Client: The target is the DUF5753 domain-containing protein from Actinophytocola xinjiangensis.

Target sequence: MDGDRYDEIMTLAYGTGEPQWVATTLPEQRQQMSAYIDWEQNADRIVEVAPLLVPGLLQTSDYIRAIMTAGGVPTGEIASRITSRIGRREVIMKPAPADLVVLLGCGALNQGVGGASVALGQVRHLIEMAARPNVELRIVPDHRGWHPGLEGAFALIESSSTTTAVRRNQADRASIVFVGTRRSVLMLHQDDDVGAYARAVEKIVKVALSCDESFKYLDSLRNRMENAQ

Starting minibinder: GDVSKSDVREYLIEIMYKVDSKLDNSDATPEEVAEFLKDLFENSEDLKGYKVKIEESPDSIYIKITADDDDSDSSSTYYIIVPI

The predicted pose of the binder on its target:
């Protein structure tokens, strides 16, 4: 490799602000995608099916830090990324908030993310959020047989974009589903696909604890975690 | 039986795992990933009757998948998004 070629490559790698595709693999990439955030921040209703991790809108700063640290995010970037993710809470905390439905696998509470202190703080936060009138949090316990939540996490987002000129059936169809793998996300907006995931949510709700039972579950867990410290 | 929308959806999810594997096994640039994805989708027998278009944004590569014979532009379009 001659010197001119080497210099050109190094300029491309460090110059001009172009994205560095492979410099760092970010954990939970859906939580940082502009397309997902745009739909989330304009939502009227958000459904999160979360079998193995607490969903982003309900994550504490310490929980987020633990994920990013373990996922290899450069230390200098973590604080700004936490601030950005925490800022997204506005969609469910503003005066006319979106409704949030969370179907949370109990496995998400048993991962030990960030260690005992972080996990306890995360459970305390879930209890606080579950008390909000716009938040419906349901625990999906083990030993309920097969249900669609066992196939993986997804989000169903409903948004009103309707004006008088765009009404009725189109307003009812401003819905989207996000299904992610580690490095990519599928967006589904077709009525049949959205309908299939809405039916999946119904099936998961049938095996989930009620909101009251879920609150008691979280309170009992918090108490056990506090006594173990 | 009938090939359903659920079959296409499941196939797209399977392709997403191939994308994960490709990205995990190389230091591919966004352009190289886009070429890989174009080749993967255009050579897929499971996506016969679909057109594939790669669109780039500052933080992602969008793979737009549209049915060839659909008279309604919006009803048969899928997006796979690969953050960069």
């Amino acid at each position: 490799m001659d010197g001119d070629r080497y210099d050109e490559i190094m300029t491309l790698a460090y110059g001009t602000g172009e994205p560095q595709w492979v410099a760092t693999t970010l954990p939970e990439q859906r939580q940082q995608m502009s397309a997902y955030i745009d739909w989330e921040q304009n939502a009227d209703r958000i459904v999160e099916v979360a079998p193995l991790l607490v969903p982003g809108l309900l994550q504490t700063s310490d929980y987020i830090r633990a994920i990013m640290t373990a996922g290899g995010v450069p230390t200098g970037e973590i604080a700004s990324r936490i601030t950005s993710r925490i800022g997204r809470r506005e969609v469910i905390m503003k005066p006319a908030p979106a409704d949030l439905v969370v179907l949370l696998g109990c496995g998400a509470l048993n991962q030990g993310v960030g260690g005992a202190s972080v996990a306890l703080g995360q459970v305390r936060h879930l209890i606080e959020m579950a008390a909000r009138p716009n938040v419906e949090l349901r625990i999906v316990p083990d030993h309920r047989g097969w249900h669609p939540g066992l196939e993986g996490a997804f989000a169903l987002i409903e948004s009103s974009s309707t004006t008088t000129a765009v009404r009725r059936n189109q307003a009812d169809r401003a819905s989207i589903v996000f299904v992610g793998t580690r490095r990519s996300v599928l967006m589904l907006h077709q009525d049949d696909d959205v309908g299939a995931y809405a039916r999946a949510v119904e099936k998961i709700v049938k095996v989930a604890l009620s909101c009251d039972e879920s609150f008691k579950y979280l309170d009992s867990l918090r108490n056990r975690m506090e006594n173990a410290q | 039986g009938d090939v359903s929308k659920s079959d296409v959806r499941e196939y797209l999810i399977e392709i997403m795992y191939k994308v994960d594997s490709k990205l995990d096994n190389s230091d591919a640039t966004p352009e190289e990933v886009a070429e890989f994805l174009k080749d993967l989708f255009e050579n897929s027998e499971d996506l016969k009757g679909y057109k594939v278009k790669i669109e780039e944004s500052p933080d992602s590569i969008y793979i737009k998948i549209t049915a060839d014979d659909d008279d309604s532009d919006s009803s048969s379009t899928y997006y796979i998004i690969v953050p960069i």

Consultant: All structures and outcomes here are computational predictions, not assay results.

Client: What does D20N+I80T+I81D do to the binder?

Consultant: Predicted affinity decreases sharply. Originally, binder D20 in helix 1 hydrogen-bonds to target T181 and the R182 and R183 backbone, while binder I81 in strand 3 rests against target M33 and M187. The variant has no reliable pose, so the cause is unclear.

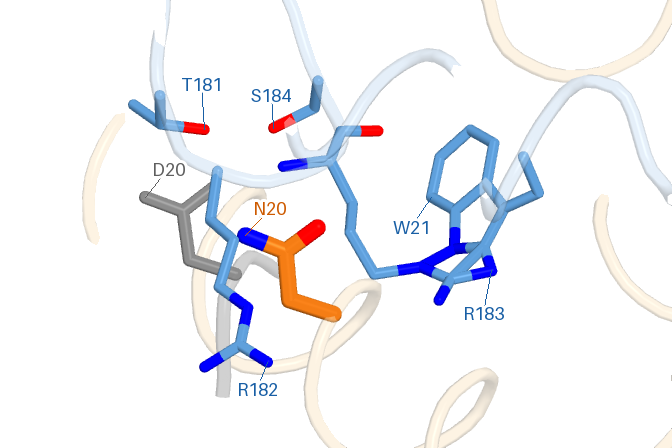
D20N near target T181, R182 and R183, with the old side chain gray, the new orange and target residues blue. Dashes in these pictures mark polar contacts in a single prediction; some don't hold up in repeat predictions, and the text doesn't count them.

Client: And D24S+V33I+I80D?

Consultant: It ranks far worse than the start, with no dependable pose. Serine cannot keep the salt bridges from binder loop residue D24 to target R182 and R183, and I80D may put a charge too near the nonpolar target V185 and L186.

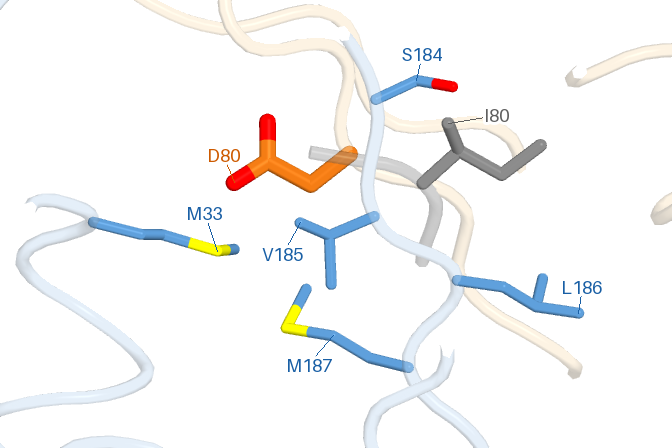
I80D beside target S184 through M187.

Client: What about A28I+P30F+Y62L?

Consultant: Predicted binding is reduced. Binder positions 28 and 30 lose a backbone hydrogen bond and packing, respectively, with target W21. The binder shifts, its L62 meets target E28, and its D59 lets go of target S34.

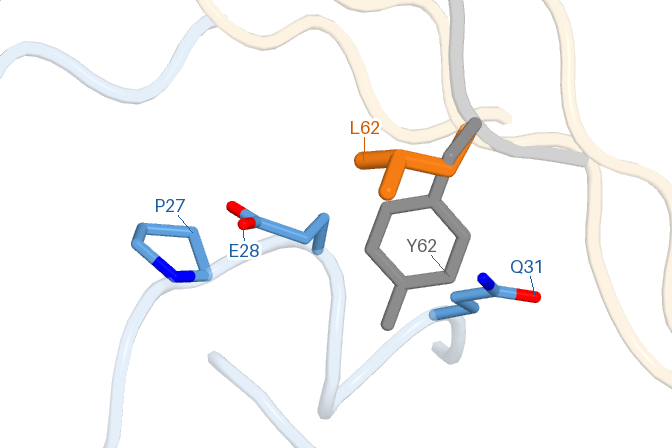
Y62L near target P27, E28 and Q31, with the old binder overlaid on the new pose.

Client: How does R9F+L12V+D27F fare?

Consultant: The modelled interaction gets much weaker. Binder R9 in helix 1 lies against target L188 and Y197 and pairs with D193. Phenylalanine forfeits that salt bridge and may fit poorly, but there is no trustworthy pose to check.

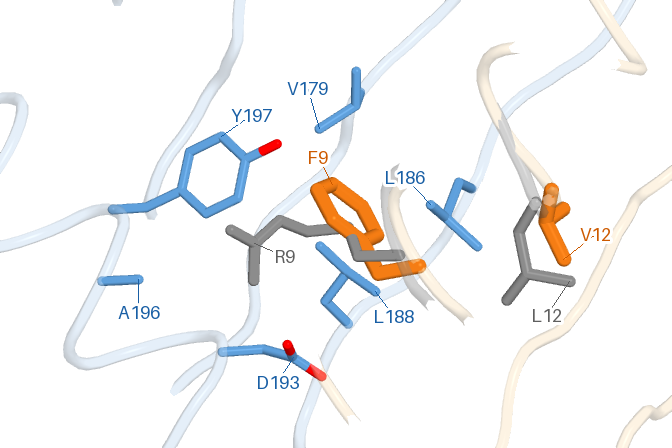
R9F+L12V laid onto the earlier pose, near target L186, L188, D193 and Y197.

Client: What happens with D24E+K51N+S76K?

Consultant: This variant is expected to hurt. Binder K76 in strand 3 gains a salt bridge to target D192, but E24 reaches only target R182, where aspartate also holds R183. The shifted binder also loses its P83 contact with target Q29, and these losses may outweigh the gain.

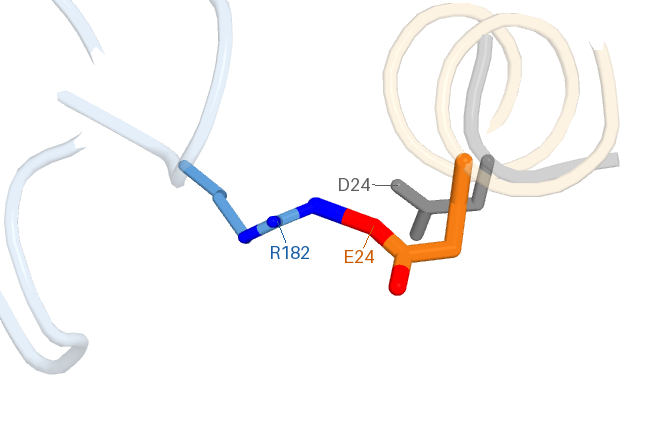
D24E beside target R182, with the old binder overlaid on the new pose.

Client: And M16K+V33Y+Y79I?

Consultant: Predicted affinity falls steeply. Binder M16 in helix 1 nestles among target G180, T181, S184, V185 and L186. Lysine hydrogen-bonds to T181 and S184 but gives up most of that packing, suggesting a charge suits this spot poorly. Binder D20 also loses its bonds to the target backbone, while I79 keeps tyrosine's contacts with target M187.

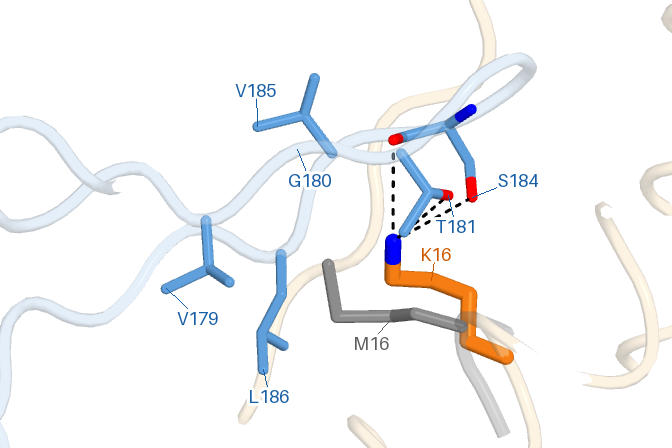
M16K among target T181, S184 and L186, with the old binder overlaid on the new pose.

Client: What does L12I+Y62H+I81T give?

Consultant: It ranks worse. Binder I12 gains packing with target L186, and H62 with target W21. Binder T81 keeps the backbone bond to target V185 but loses isoleucine's contacts with M33 and M187. The hydrogen bonds to target S34 also disappear.

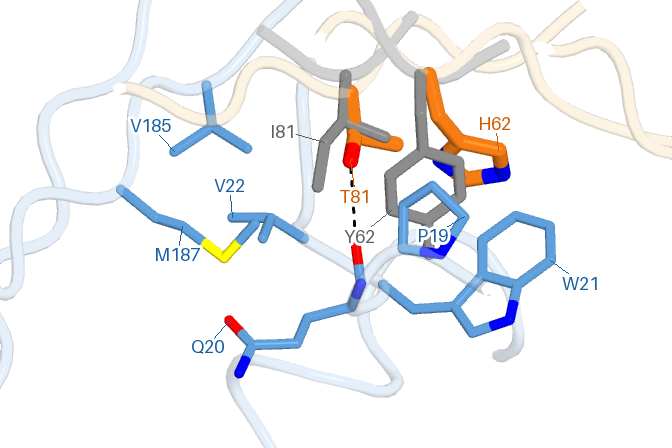
Y62H+I81T near target W21, V185 and M187, with the old binder overlaid on the new pose.

Client: How about K5I+D20E+Y62W?

Consultant: Predicted binding is greatly reduced, and no credible pose emerges. Binder K5 and Y62 only graze the target, so one suspect is D20E, whose extra carbon could misalign the hydrogen bonds to target T181 through R183.

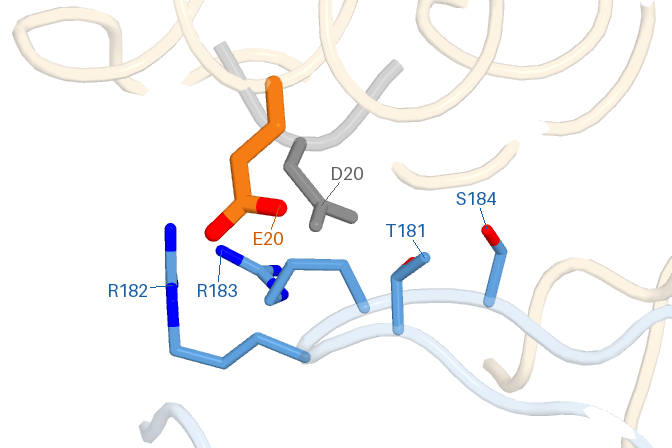
D20E laid onto the earlier pose, beside target T181 through S184.

Client: And R9E+Y62F+I81Q?

Consultant: Predicted affinity increases, making this the running best. Binder Q81 trades nonpolar packing for a hydrogen bond to the target A35 backbone and stays paired with V185. Binder E9 hydrogen-bonds to target Y197, though it now faces D193 with a like charge, and F62 makes little contact. The shifted pose also brings binder V3 against target W146, R199 and A200. No single substitution can take the credit.

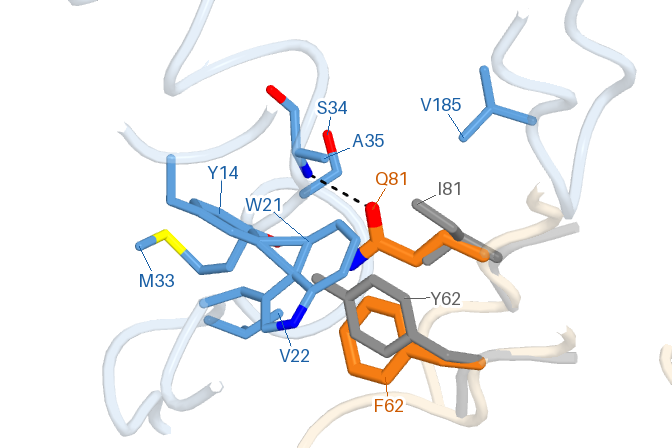
Y62F+I81Q near target Y14, V22, A35 and V185, with the old binder overlaid on the new pose.

Client: On that background, what does K5I+M16F+Y79K do?

Consultant: It ranks far worse, without a reliable pose. In the running best, binder Y79 lies against target Y6, I9, M187 and H189, a largely nonpolar surface that lysine probably covers poorly. A rigid ring at binder position 16 may also fit less well than flexible methionine.

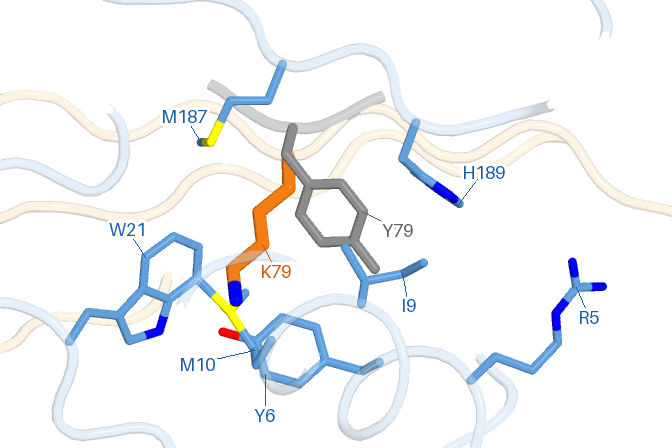
Y79K laid onto the earlier pose, among target Y6, I9, M187 and H189.

Client: What about G1S+L23Q+D24Y?

Consultant: The modelled interaction weakens greatly, leaving the pose uncertain. Binder L23 normally leans on target R183, while D24 pairs with both R182 and R183. The substitutions plausibly undermine both the packing and the charge pairing.

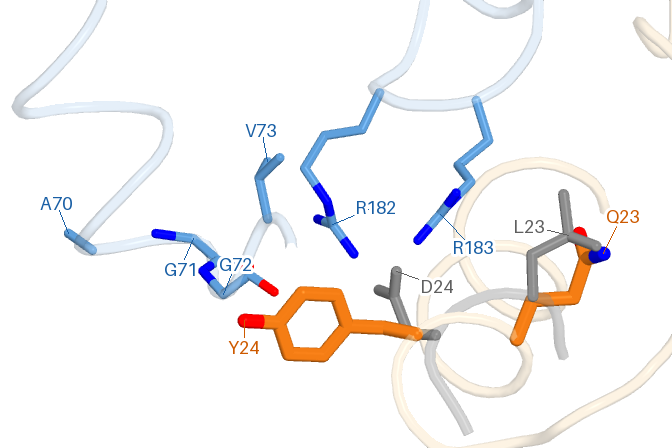
L23Q+D24Y laid onto the earlier pose, near target R182 and R183.

Client: And M16L+K64A+I80Q?

Consultant: It is expected to hurt badly, and no dependable pose remains. In the running best, binder K64 touches target Y6 and binder I80 touches target L186. Both contacts may suffer, and branched leucine may not reproduce methionine's fit.

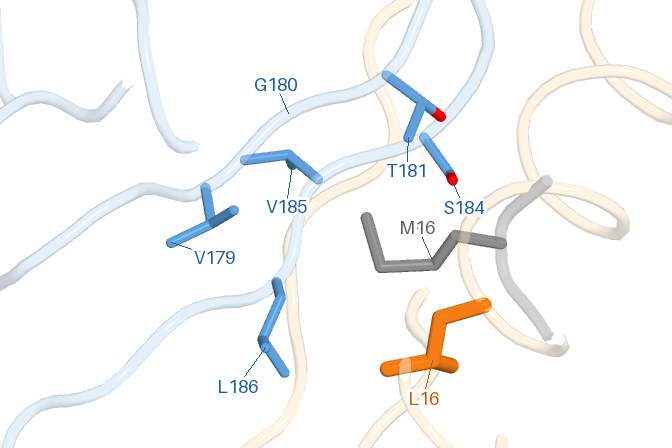
M16L laid onto the earlier pose, among target T181, S184, V185 and L186.

Client: How does E9I+S76K+P83L do?

Consultant: Predicted binding is improved, and this becomes the running best. Binder I9 packs against target L188 and D193, presumably relieving glutamate's repulsion. Binder K76 forms salt bridges with target D192 and D193, where serine only brushes Q190. Binder L83 has the backbone NH that proline lacks; it bonds to the target R183 backbone and lies along R183, S184 and V185. S76K also appears in a losing variant, so its value may depend on context.

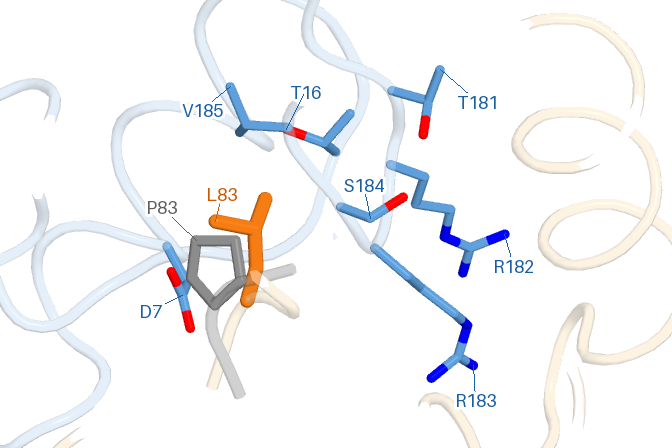
P83L beside target R183, S184 and V185, with the old binder overlaid on the new pose.

Client: What comes of I9V+I13L+Y78F?

Consultant: Predicted affinity decreases. Binder V9 still touches target L188 but no longer D193, while L13 and F78 keep their predecessors' partners. The pose shifts and contacts around target R183 rearrange, but these small differences don't clearly explain the result.

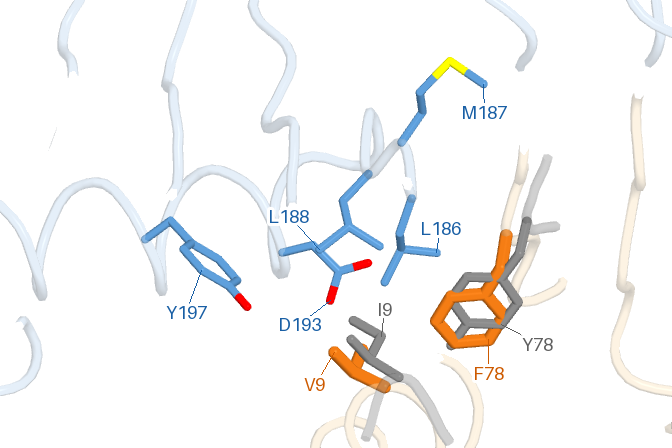
I9V+Y78F near target L188 and D193, with the old binder overlaid on the new pose.

Client: And I13V+D24Q+I80T?

Consultant: The modelled interaction gets far weaker. Binder I13 packs against target V179 and L186, and binder I80 against L186 too, whereas their smaller replacements hardly reach. Binder Q24 loses the salt bridge to target R182. Thinner packing and the missing charge probably both contribute.

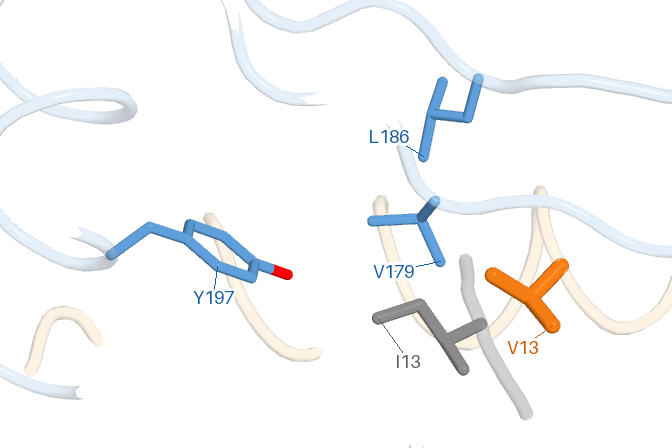
I13V near target V179, L186 and Y197.

Client: What about M16W+D20T+Y78R?

Consultant: It ranks far worse, with no convincing pose. Tryptophan may crowd the site binder M16 fills, threonine lacks D20's carboxylate, and arginine puts a charge where binder Y78 covers target L188.

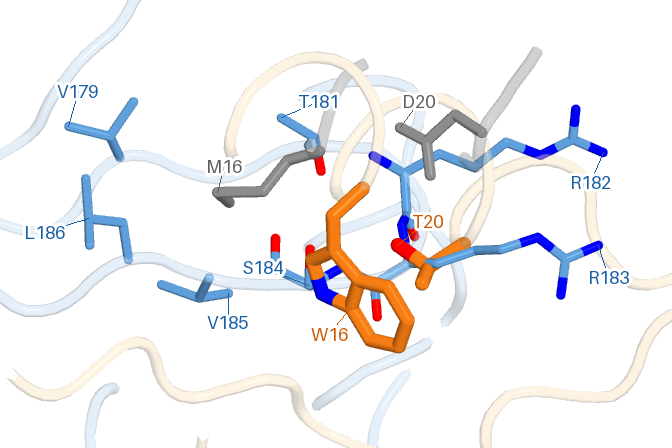
M16W+D20T laid onto the earlier pose, beside target T181 through L186.

Client: Which design is best overall?

Consultant: The one carrying R9I+Y62F+S76K+I81Q+P83L relative to the start. It ranks far better than the starting binder, and its interface is confidently predicted.

Final sequence: GDVSKSDVIEYLIEIMYKVDSKLDNSDATPEEVAEFLKDLFENSEDLKGYKVKIEESPDSIFIKITADDDDSDSSKTYYIQVLI

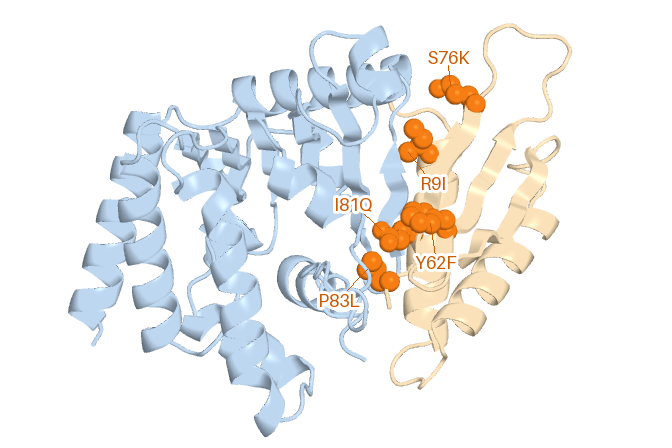
The whole final complex, with the target pale blue, the binder pale orange and side chains that differ from the start as orange spheres.

Client: So what does this target want from a binder?

Consultant: The predictions favor a binder whose positions 79, 81 and 83 make backbone bonds with target M187, V185 and R183, with Q81 also reaching the target A35 backbone. Hydrophobic binder side chains I9, I13, M16, Y78 and I80 cover the target surface around V179, L186 and L188, while binder F62 and Y79 cover target M187. At one end, binder D20, L23 and D24 hold the target's R182 and R183 loop. At the other, binder K76 pairs with target D192 and D193, and binder K5 with target E151.

Because the substitutions come in groups, lessons about single positions are inferences. Still, every variant that replaces binder M16, D20, D24 or I80 ranks worse. The predictions favor keeping those four, and avoiding a smaller side chain at position 13 or a charge at 16, 78, 79 or 80.